The binder covered a loop-rich surface of Protein LURP-one-related 14, from lamiids, where exposed aromatic side chains and prolines lay beside clusters of acidic residues. It was a 63-residue minibinder that met this surface with two helices. All structures and outcomes here were predicted by a model, and none was measured.

Target sequence (possibly one domain of the protein): MFVPEVRGFVPTVSIVGDDFCFPYLVDLAVKKKVGFSAKHIQVLDDNGSLLVQVDGGFWQFNKTRTMHHSLGFPIITLRTKGIWLQQQWTVHRGEGLDGSDLLYTVRKSHSFQLKTRLEVFLATNLTGEICDFRVVGSYISQSFKVYKGQTLMAEVKERFRLGGRLGNEKFEARIYPGVDYAFIVSTSHTK

Starting binder: DFEDALSKLQRRLNRADEDDDDDDEDDEDDEERRARRRQRKAQILASAIRSYERYERWKRRRQ

Here is the predicted structure of the unmutated complex.
């Protein structure tokens, strides 16, 4: 009997790092807490263990947010760009803020009728003509999905707790096998 | 300190396993479920180590 060589699962969508890609479907709890000084986003696995968190400074004085691993070290830094008309974010490795650390840019879509809300352009996308990923929202179901072409990468559904308002939002994120969850969180929960 | 934080994470994951074992039913699927939890624990720890190594490489390249 022939036994084929088994190779490990190669992450299909590794953007921040393959260390954020698991070979199985991952359900995450995303908790957003808005305080006086900053927004805090915690990402928990299905056992309630913290995986990463996103922290920011004062909104008026600091347009950056940093995602930290639960063990304390920085993973990526998100920097808001576009002062007047167009909201967009650049995402950089570590605590980087310049182009040498740029991983991708996320910007608001101009296509209202297609329900695409955000477009993601990888730093390696030199033409900038076709986005690498799309975030598509639904007002009716209060959910959004992240796509690469026609392939569904993640589904994010907003859940509101009874009595909760600003500052206590909770989301459930379903991350399909091989998909980088740090990337999904950075594009899907920063606003 | 990363080594201290990693040790705390491992202890936390081990305590979560003990709690799940207390809730187990006594059928054949229980062993399979426990195996999946152990595999997930190992992957979380390996992911943390790789993430830290990537961060350290990033720091060295910038210095």
């Amino acid at each position: 009997m022939f036994v084929p060589e088994v190779r490990g699962f190669v992450p299909t969508v590794s953007i921040v790092g393959d260390d954020f890609c698991f070979p199985y479907l991952v359900d995450l709890a995303v908790k957003k807490k808005v305080g006086f000084s900053a927004k805090h986003i915690q990402v928990l696995d299905d056992n309630g263990s913290l995986l990463v968190q996103v922290d920011g400074g004062f909104w008026q004085f600091n347009k950056t947010r940093t995602m930290h691993h639960s063990l304390g070290f920085p993973i990526i830094t998100l920097r808001t760009k576009g002062i007047w008309l167009q909201q967009q974010w650049t995402v950089h490795r570590g605590e980087g803020l310049d182009g040498s650390d740029l991983l991708y840019t996320v910007r608001k879509s101009h296509s209202f009728q297609l329900k695409t809300r955000l477009e993601v352009f990888l730093a390696t996308n030199l033409t900038g003509e076709i986005c690498d990923f799309r975030v598509v929202g639904s007002y009716i179901s209060q959910s959004f999905k992240v796509y690469k072409g026609q392939t569904l990468m993640a589904e994010v559904k907003e859940r509101f707790r009874l009595g909760g308002r600003l500052g206590n939002e909770k989301f459930e994120a379903r991350i399909y096998p091989g998909v980088d969850y740090a990337f999904i969180v950075s594009t899907s929960h920063t606003k | 300190d990363f080594e201290d934080a990693l040790s705390k994470l491992q202890r936390r994951l081990n305590r979560a396993d003990e709690d799940d074992d207390d809730d187990d039913e006594d059928d054949e699927d229980d062993e399979e479920r426990r195996a999946r939890r152990r595999q997930r624990k190992a992957q979380i720890l390996a992911s943390a180590i790789r993430s830290y190594e990537r961060y350290e490489r990033w720091k060295r390249r910038r210095q």

Helix 1 rested on the target's L71 and F73. Helix 2 ran from the target's Y24, past D18, D19 and F73, to D101. Swaps always refer to the binder, and each mutant was built from the running best and compared with it.

## Mutant 1: R50E+R54M+Y55F

According to the prediction, R50E+R54M+Y55F made the binder far worse at holding the target. No reliable pose emerged. On helix 2, R50 had touched target D19, R54 had formed salt bridges with target D18 and D19, and Y55 had lain against target F73 and P74. Removing two positive charges and adding a negative one beside those aspartates probably hurt, though no swap was isolated.

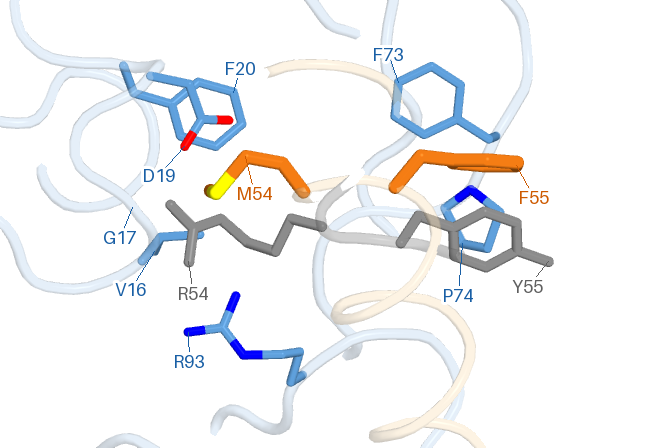
R54M and Y55F laid onto the earlier pose near target D19, F73, P74 and R93, with old side chains gray, new ones orange and target residues blue. In every panel, a dashed line is a polar contact in that particular model; some don't hold up in repeat predictions, and the text doesn't count them.

## Mutant 2: L9V+R40I+R62K

For L9V+R40I+R62K, predicted binding went down. V9 still reached target L71, I40 still met target Y24, and K62 kept the salt bridge to target D101 while adding a hydrogen bond to S100. Elsewhere, binder F2 lost target F73 and binder R54 lost its bridge to D18. Those indirect losses may have outweighed the new bond.

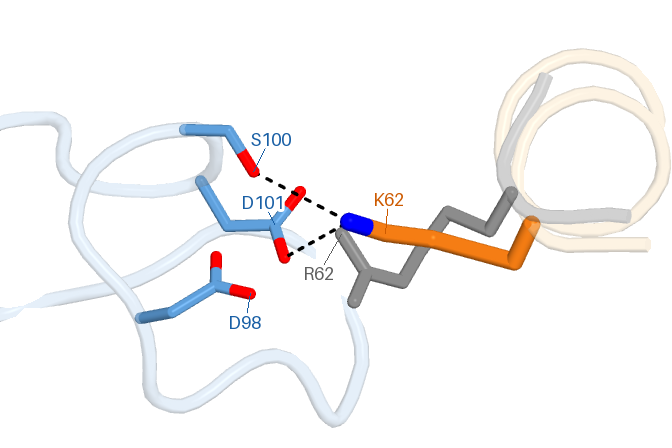
R62K with target D98, S100 and D101.

## Mutant 3: Q39R

Per the run, Q39R appeared to compromise predicted binding severely. Q39, on helix 2, had no stable contact with the target, yet arginine there left the model unable to place the binder confidently. The contacts did not explain why.

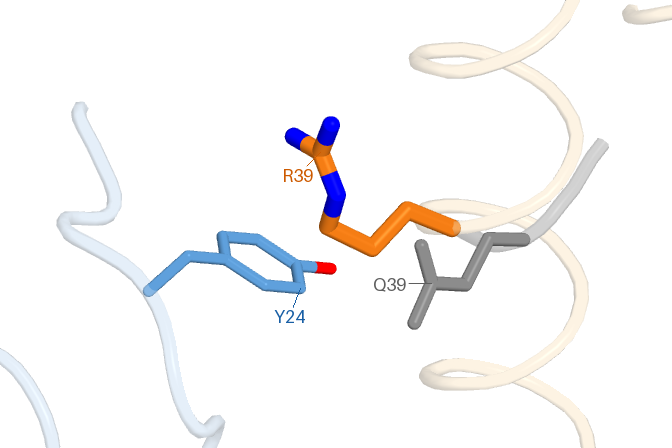
Q39R laid onto the earlier pose beside target Y24.

## Mutant 4: Q43F

The model found the binder no better or worse at holding the target with Q43F. The glutamine on helix 2 had touched target F22 and P23, and the phenylalanine added C21, while binder S47 traded target F22 for D19. An aromatic ring suited this nonpolar patch chemically, but alone it was not enough to be kept.

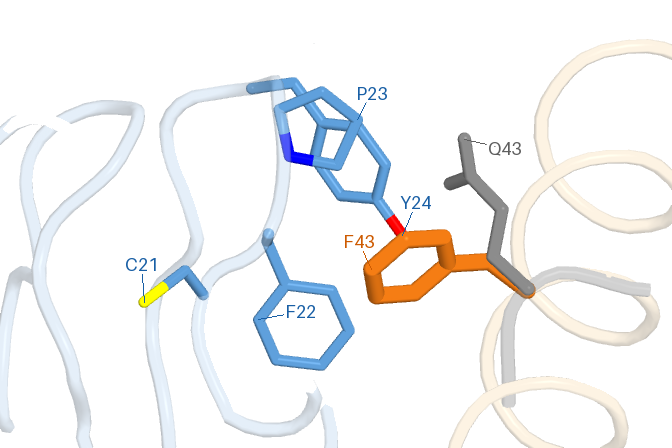
Q43F against target C21, F22, P23 and Y24.

## Mutant 5: R12N

With R12N, computed binding stayed about level. Neither side chain at this helix 1 position held on to the target. Binder F2 slipped off target F73 at no evident cost, suggesting that this contact mattered little in mutant 2 as well.

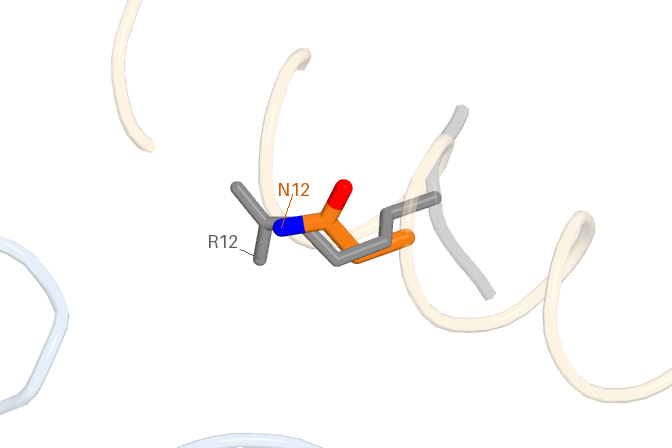
R12N, with no target residue close enough to draw.

## Mutant 6: D17N

D17N appeared neutral in the prediction. The swap removed a negative charge from helix 1, but neither residue engaged the target consistently in this pose. The starting design remained the running best.

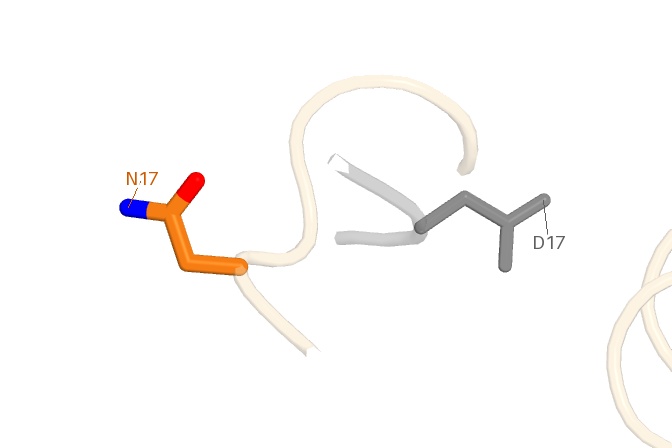
D17N, with the old binder laid onto the new pose and no target residue within drawing range.

## Mutant 7: A16L+R40T+Q43F

According to the prediction, A16L+R40T+Q43F made the binder better at holding the target. L16 reached target S49, where alanine had made no lasting contact. R40 had simply leaned on target Y24, whereas T40 hydrogen-bonded to it, including through the backbone. F43 again covered target C21, F22 and P23, and binder Q39 and I44 picked up target Y24 and L51, respectively.

The smaller threonine may have let helix 2 settle closer. Q43F had been neutral alone, so the gain probably needed at least one of the other swaps. All three were carried forward in the new running best.

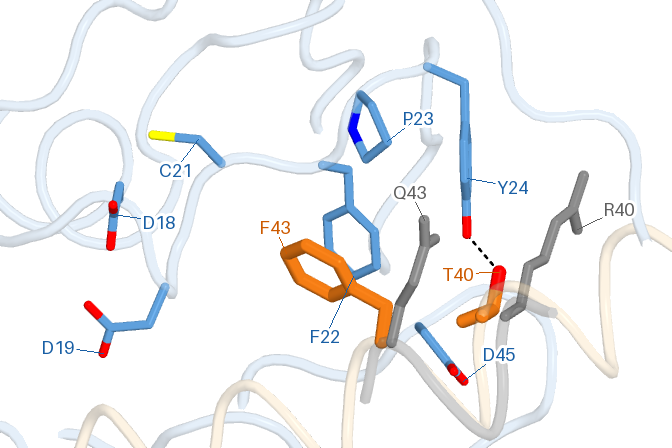
Q43F and R40T near target C21, F22, P23, Y24 and D45.

## Mutant 8: R36H

Predicted binding moved neither up nor down with R36H. The arginine on helix 2 had only grazed target Y24, while histidine sat against it and hydrogen-bonded to target D46. The extra contacts brought no clear benefit, and R36 stayed.

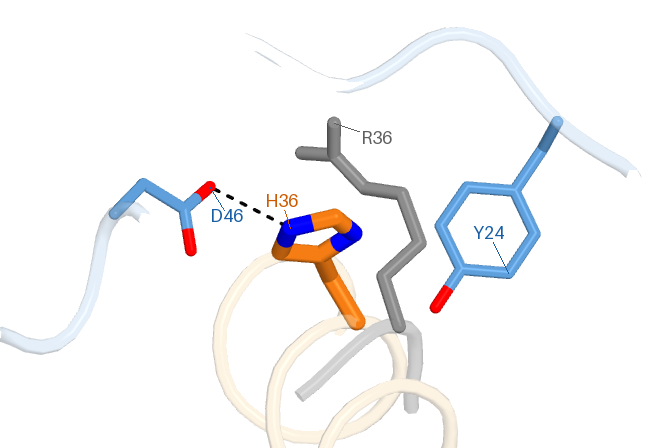
R36H beside target Y24 and D46.

## Mutant 9: Y55E

Per the run, Y55E appeared to damage modelled binding badly. The tyrosine had rested against target F73 and P74, and with glutamate no trustworthy pose was found. A charged carboxylate was probably a poor substitute for a ring on that hydrophobic surface.

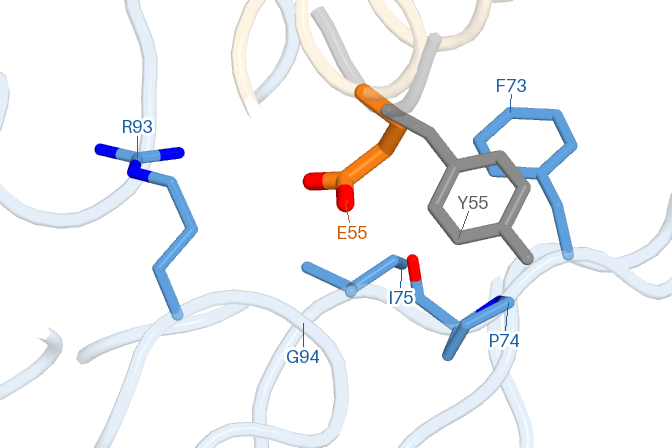
Y55E near target F73, P74, I75 and R93.

## Mutant 10: R54P

The model made the binder much worse at holding the target with R54P. Arginine had bridged target D18 and D19, despite lying against the like-charged target R93. Proline touched only target F73, and the pose shifted. A few contacts formed elsewhere, but binder R50 lost both aspartates and binder F2 lost target L71. Proline both removes the charge and tends to disrupt a helix, so either effect could have contributed.

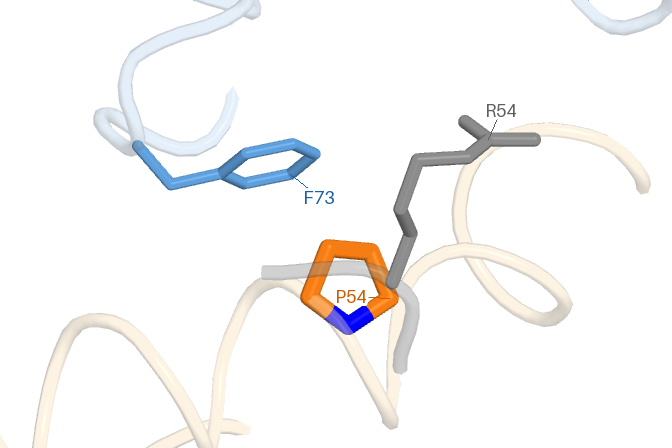
R54P near target F73, with the old binder laid onto the new pose.

## Mutant 11: D20A

For D20A, computed binding went up. Both residues at this helix 1 position merely brushed target N47, so the contacts did not account for it. Alanine may have stabilized the helix or eased repulsion from an acidic surface. This mutant became the running best.

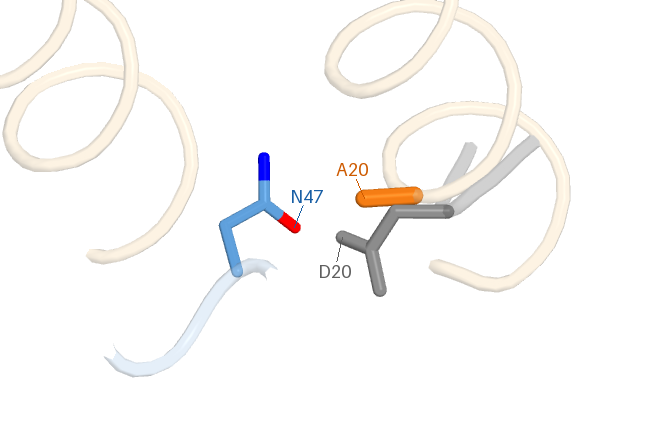
D20A beside target N47.

## Mutant 12: L13Y+D17S+R36F

L13Y+D17S+R36F appeared to weaken predicted binding sharply. L13 had just skimmed target S49, while Y13 pressed against it and hydrogen-bonded to target D45. S17 lost the aspartate's faint touch on target N47, and F36 stayed on target Y24.

Helix 1 gained contacts through A5 and R12, but binder L16, Q39 and T40 lost target S49, Y24 and F22, respectively. The bulky tyrosine may have displaced L16, although blame could not be assigned to one swap.

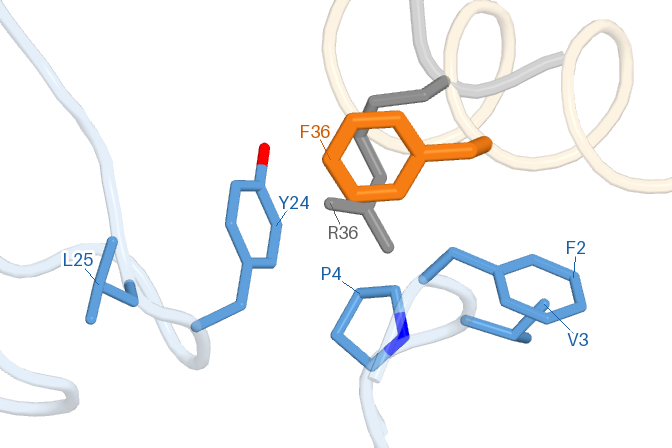
R36F near target P4, Y24 and L25.

## Mutant 13: N14D

According to the prediction, N14D left the binder's hold on the target about the same. Neither residue at this helix 1 position made a steady contact. Binder T40 lost its touch on target F22, apparently harmlessly.

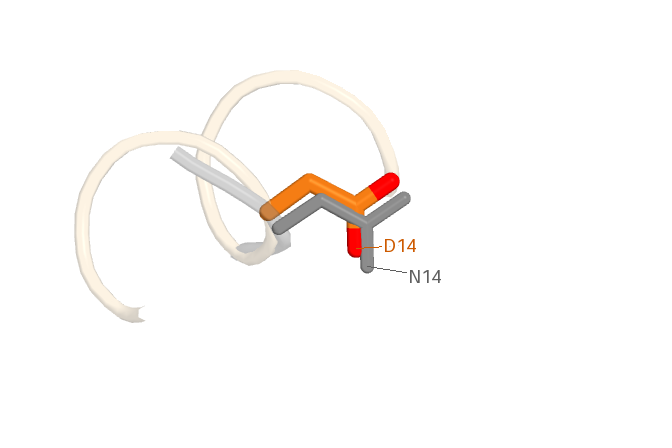
N14D, with no target residue near enough to show.

## Mutant 14: D17N

On the current running best, D17N sent predicted binding upward. The aspartate had scarcely reached target N47, whereas asparagine, whose amide can both donate and accept, hydrogen-bonded to it. The same swap had been neutral in mutant 6, so the intervening changes had probably brought this part of helix 1 within reach. N17 joined the running best.

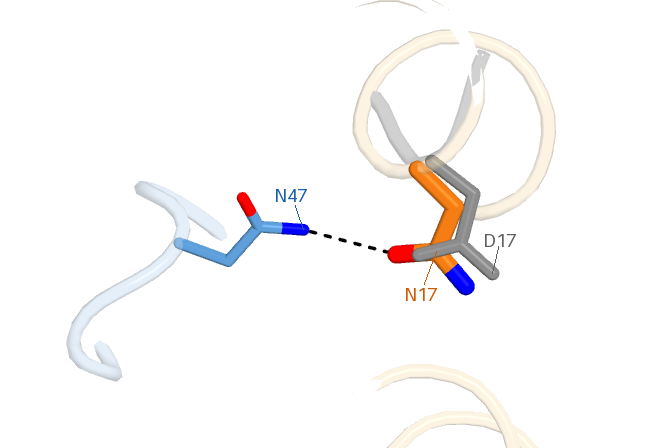
D17N beside target N47.

## Mutant 15: A42R

Per the run, A42R appeared to cut computed binding heavily. Neither residue at this helix 2 position held the target directly. Binder I44 gained target D45, but L16 lost target S49, N17 lost its bond to target N47, and W58 lost its bond to the backbone of target R93. Such scattered losses suggested that the larger side chain had disturbed how the helices sat.

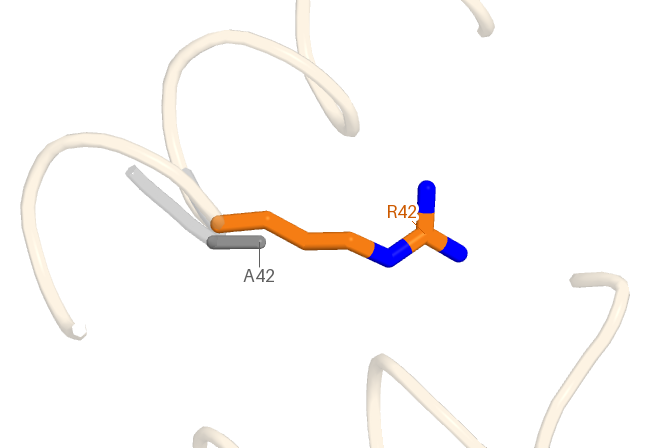
A42R, with no target residue in drawing range.

## Mutant 16: R36H

Tried again, R36H made the binder no better or worse at holding the target in the model. Arginine by now lay properly against target Y24. Histidine matched that and again bonded to target D46, but was not adopted.

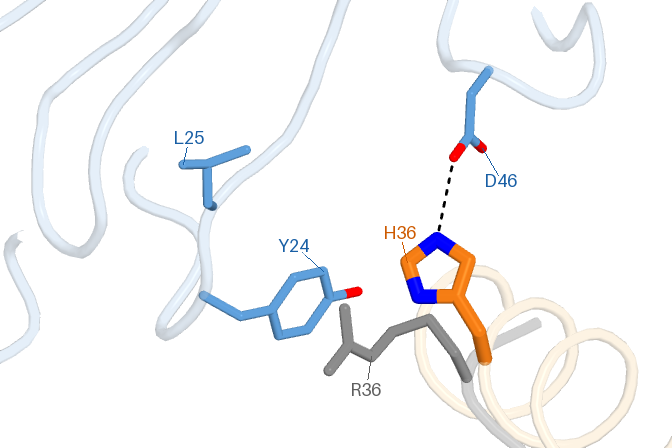
R36H with target Y24, L25 and D46.

## Mutant 17: R12N

Predicted binding showed no real movement with R12N in this background either. Neither residue formed a lasting contact with the target, consistent with a position outside the working interface.

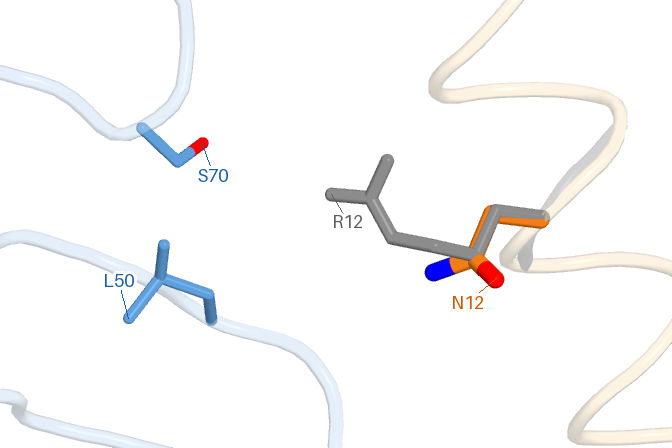
R12N with target L50 and S70.

## Mutant 18: R36N

R36N appeared to compromise modelled binding greatly. Arginine had rested against target Y24, which the shorter asparagine hardly reached. Since histidine had been tolerated, coverage of that ring probably mattered more than positive charge.

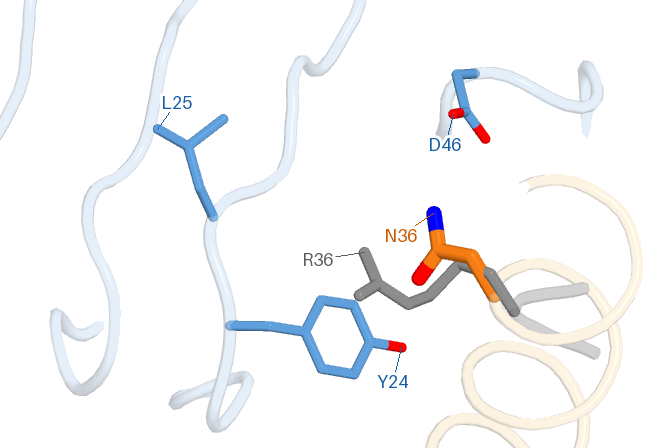
R36N with target Y24, L25 and D46.

## What the predictions favored

The overall best was mutant 14, carrying A16L+D17N+D20A+R40T+Q43F. It was predicted to bind far better than the start, with a confidently modelled interface.

Final binder: DFEDALSKLQRRLNRLNEDADDDDEDDEDDEERRARRRQTKAFILASAIRSYERYERWKRRRQ

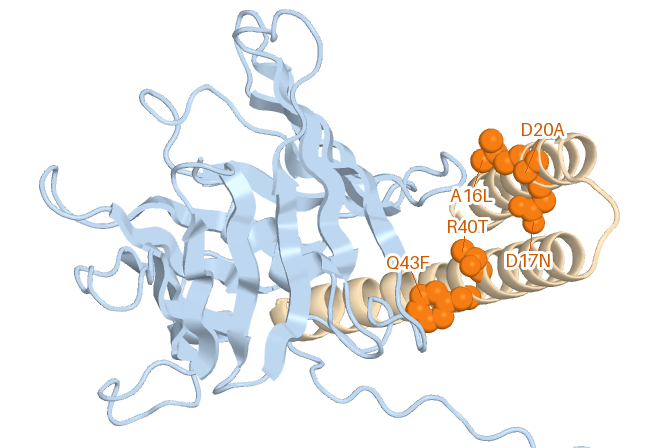
The final complex, with the target pale blue, the binder pale orange and side chains that differ from the start as orange spheres.

Helix 2 carried most of the interface. The predictions favored arginines at binder positions 50 and 54 facing target D18 and D19, and an aromatic ring at 55 over target F73 and P74. Around target Y24, they favored arginine or histidine at 36, along with hydrogen-bonding T40 and aromatic F43, which arrived together with L16. Binder W58, against target R93 to E95, and R62, paired with target D101, held the far end, though neither was tested alone.

On helix 1, nonpolar F2, A5 and L9 covered target L71, and L16 met S49. The predictions favored alanine at binder position 20 and, once target N47 was within reach, an amide at 17.

The things to avoid, by these predictions, were glutamate at binder position 55, proline at 54, asparagine at 36, and stripping positive charge from opposite the target's aspartates, though that was tested only alongside other changes. The same went for arginine at 39 or 42, even though neither position had a steady target contact when it was swapped.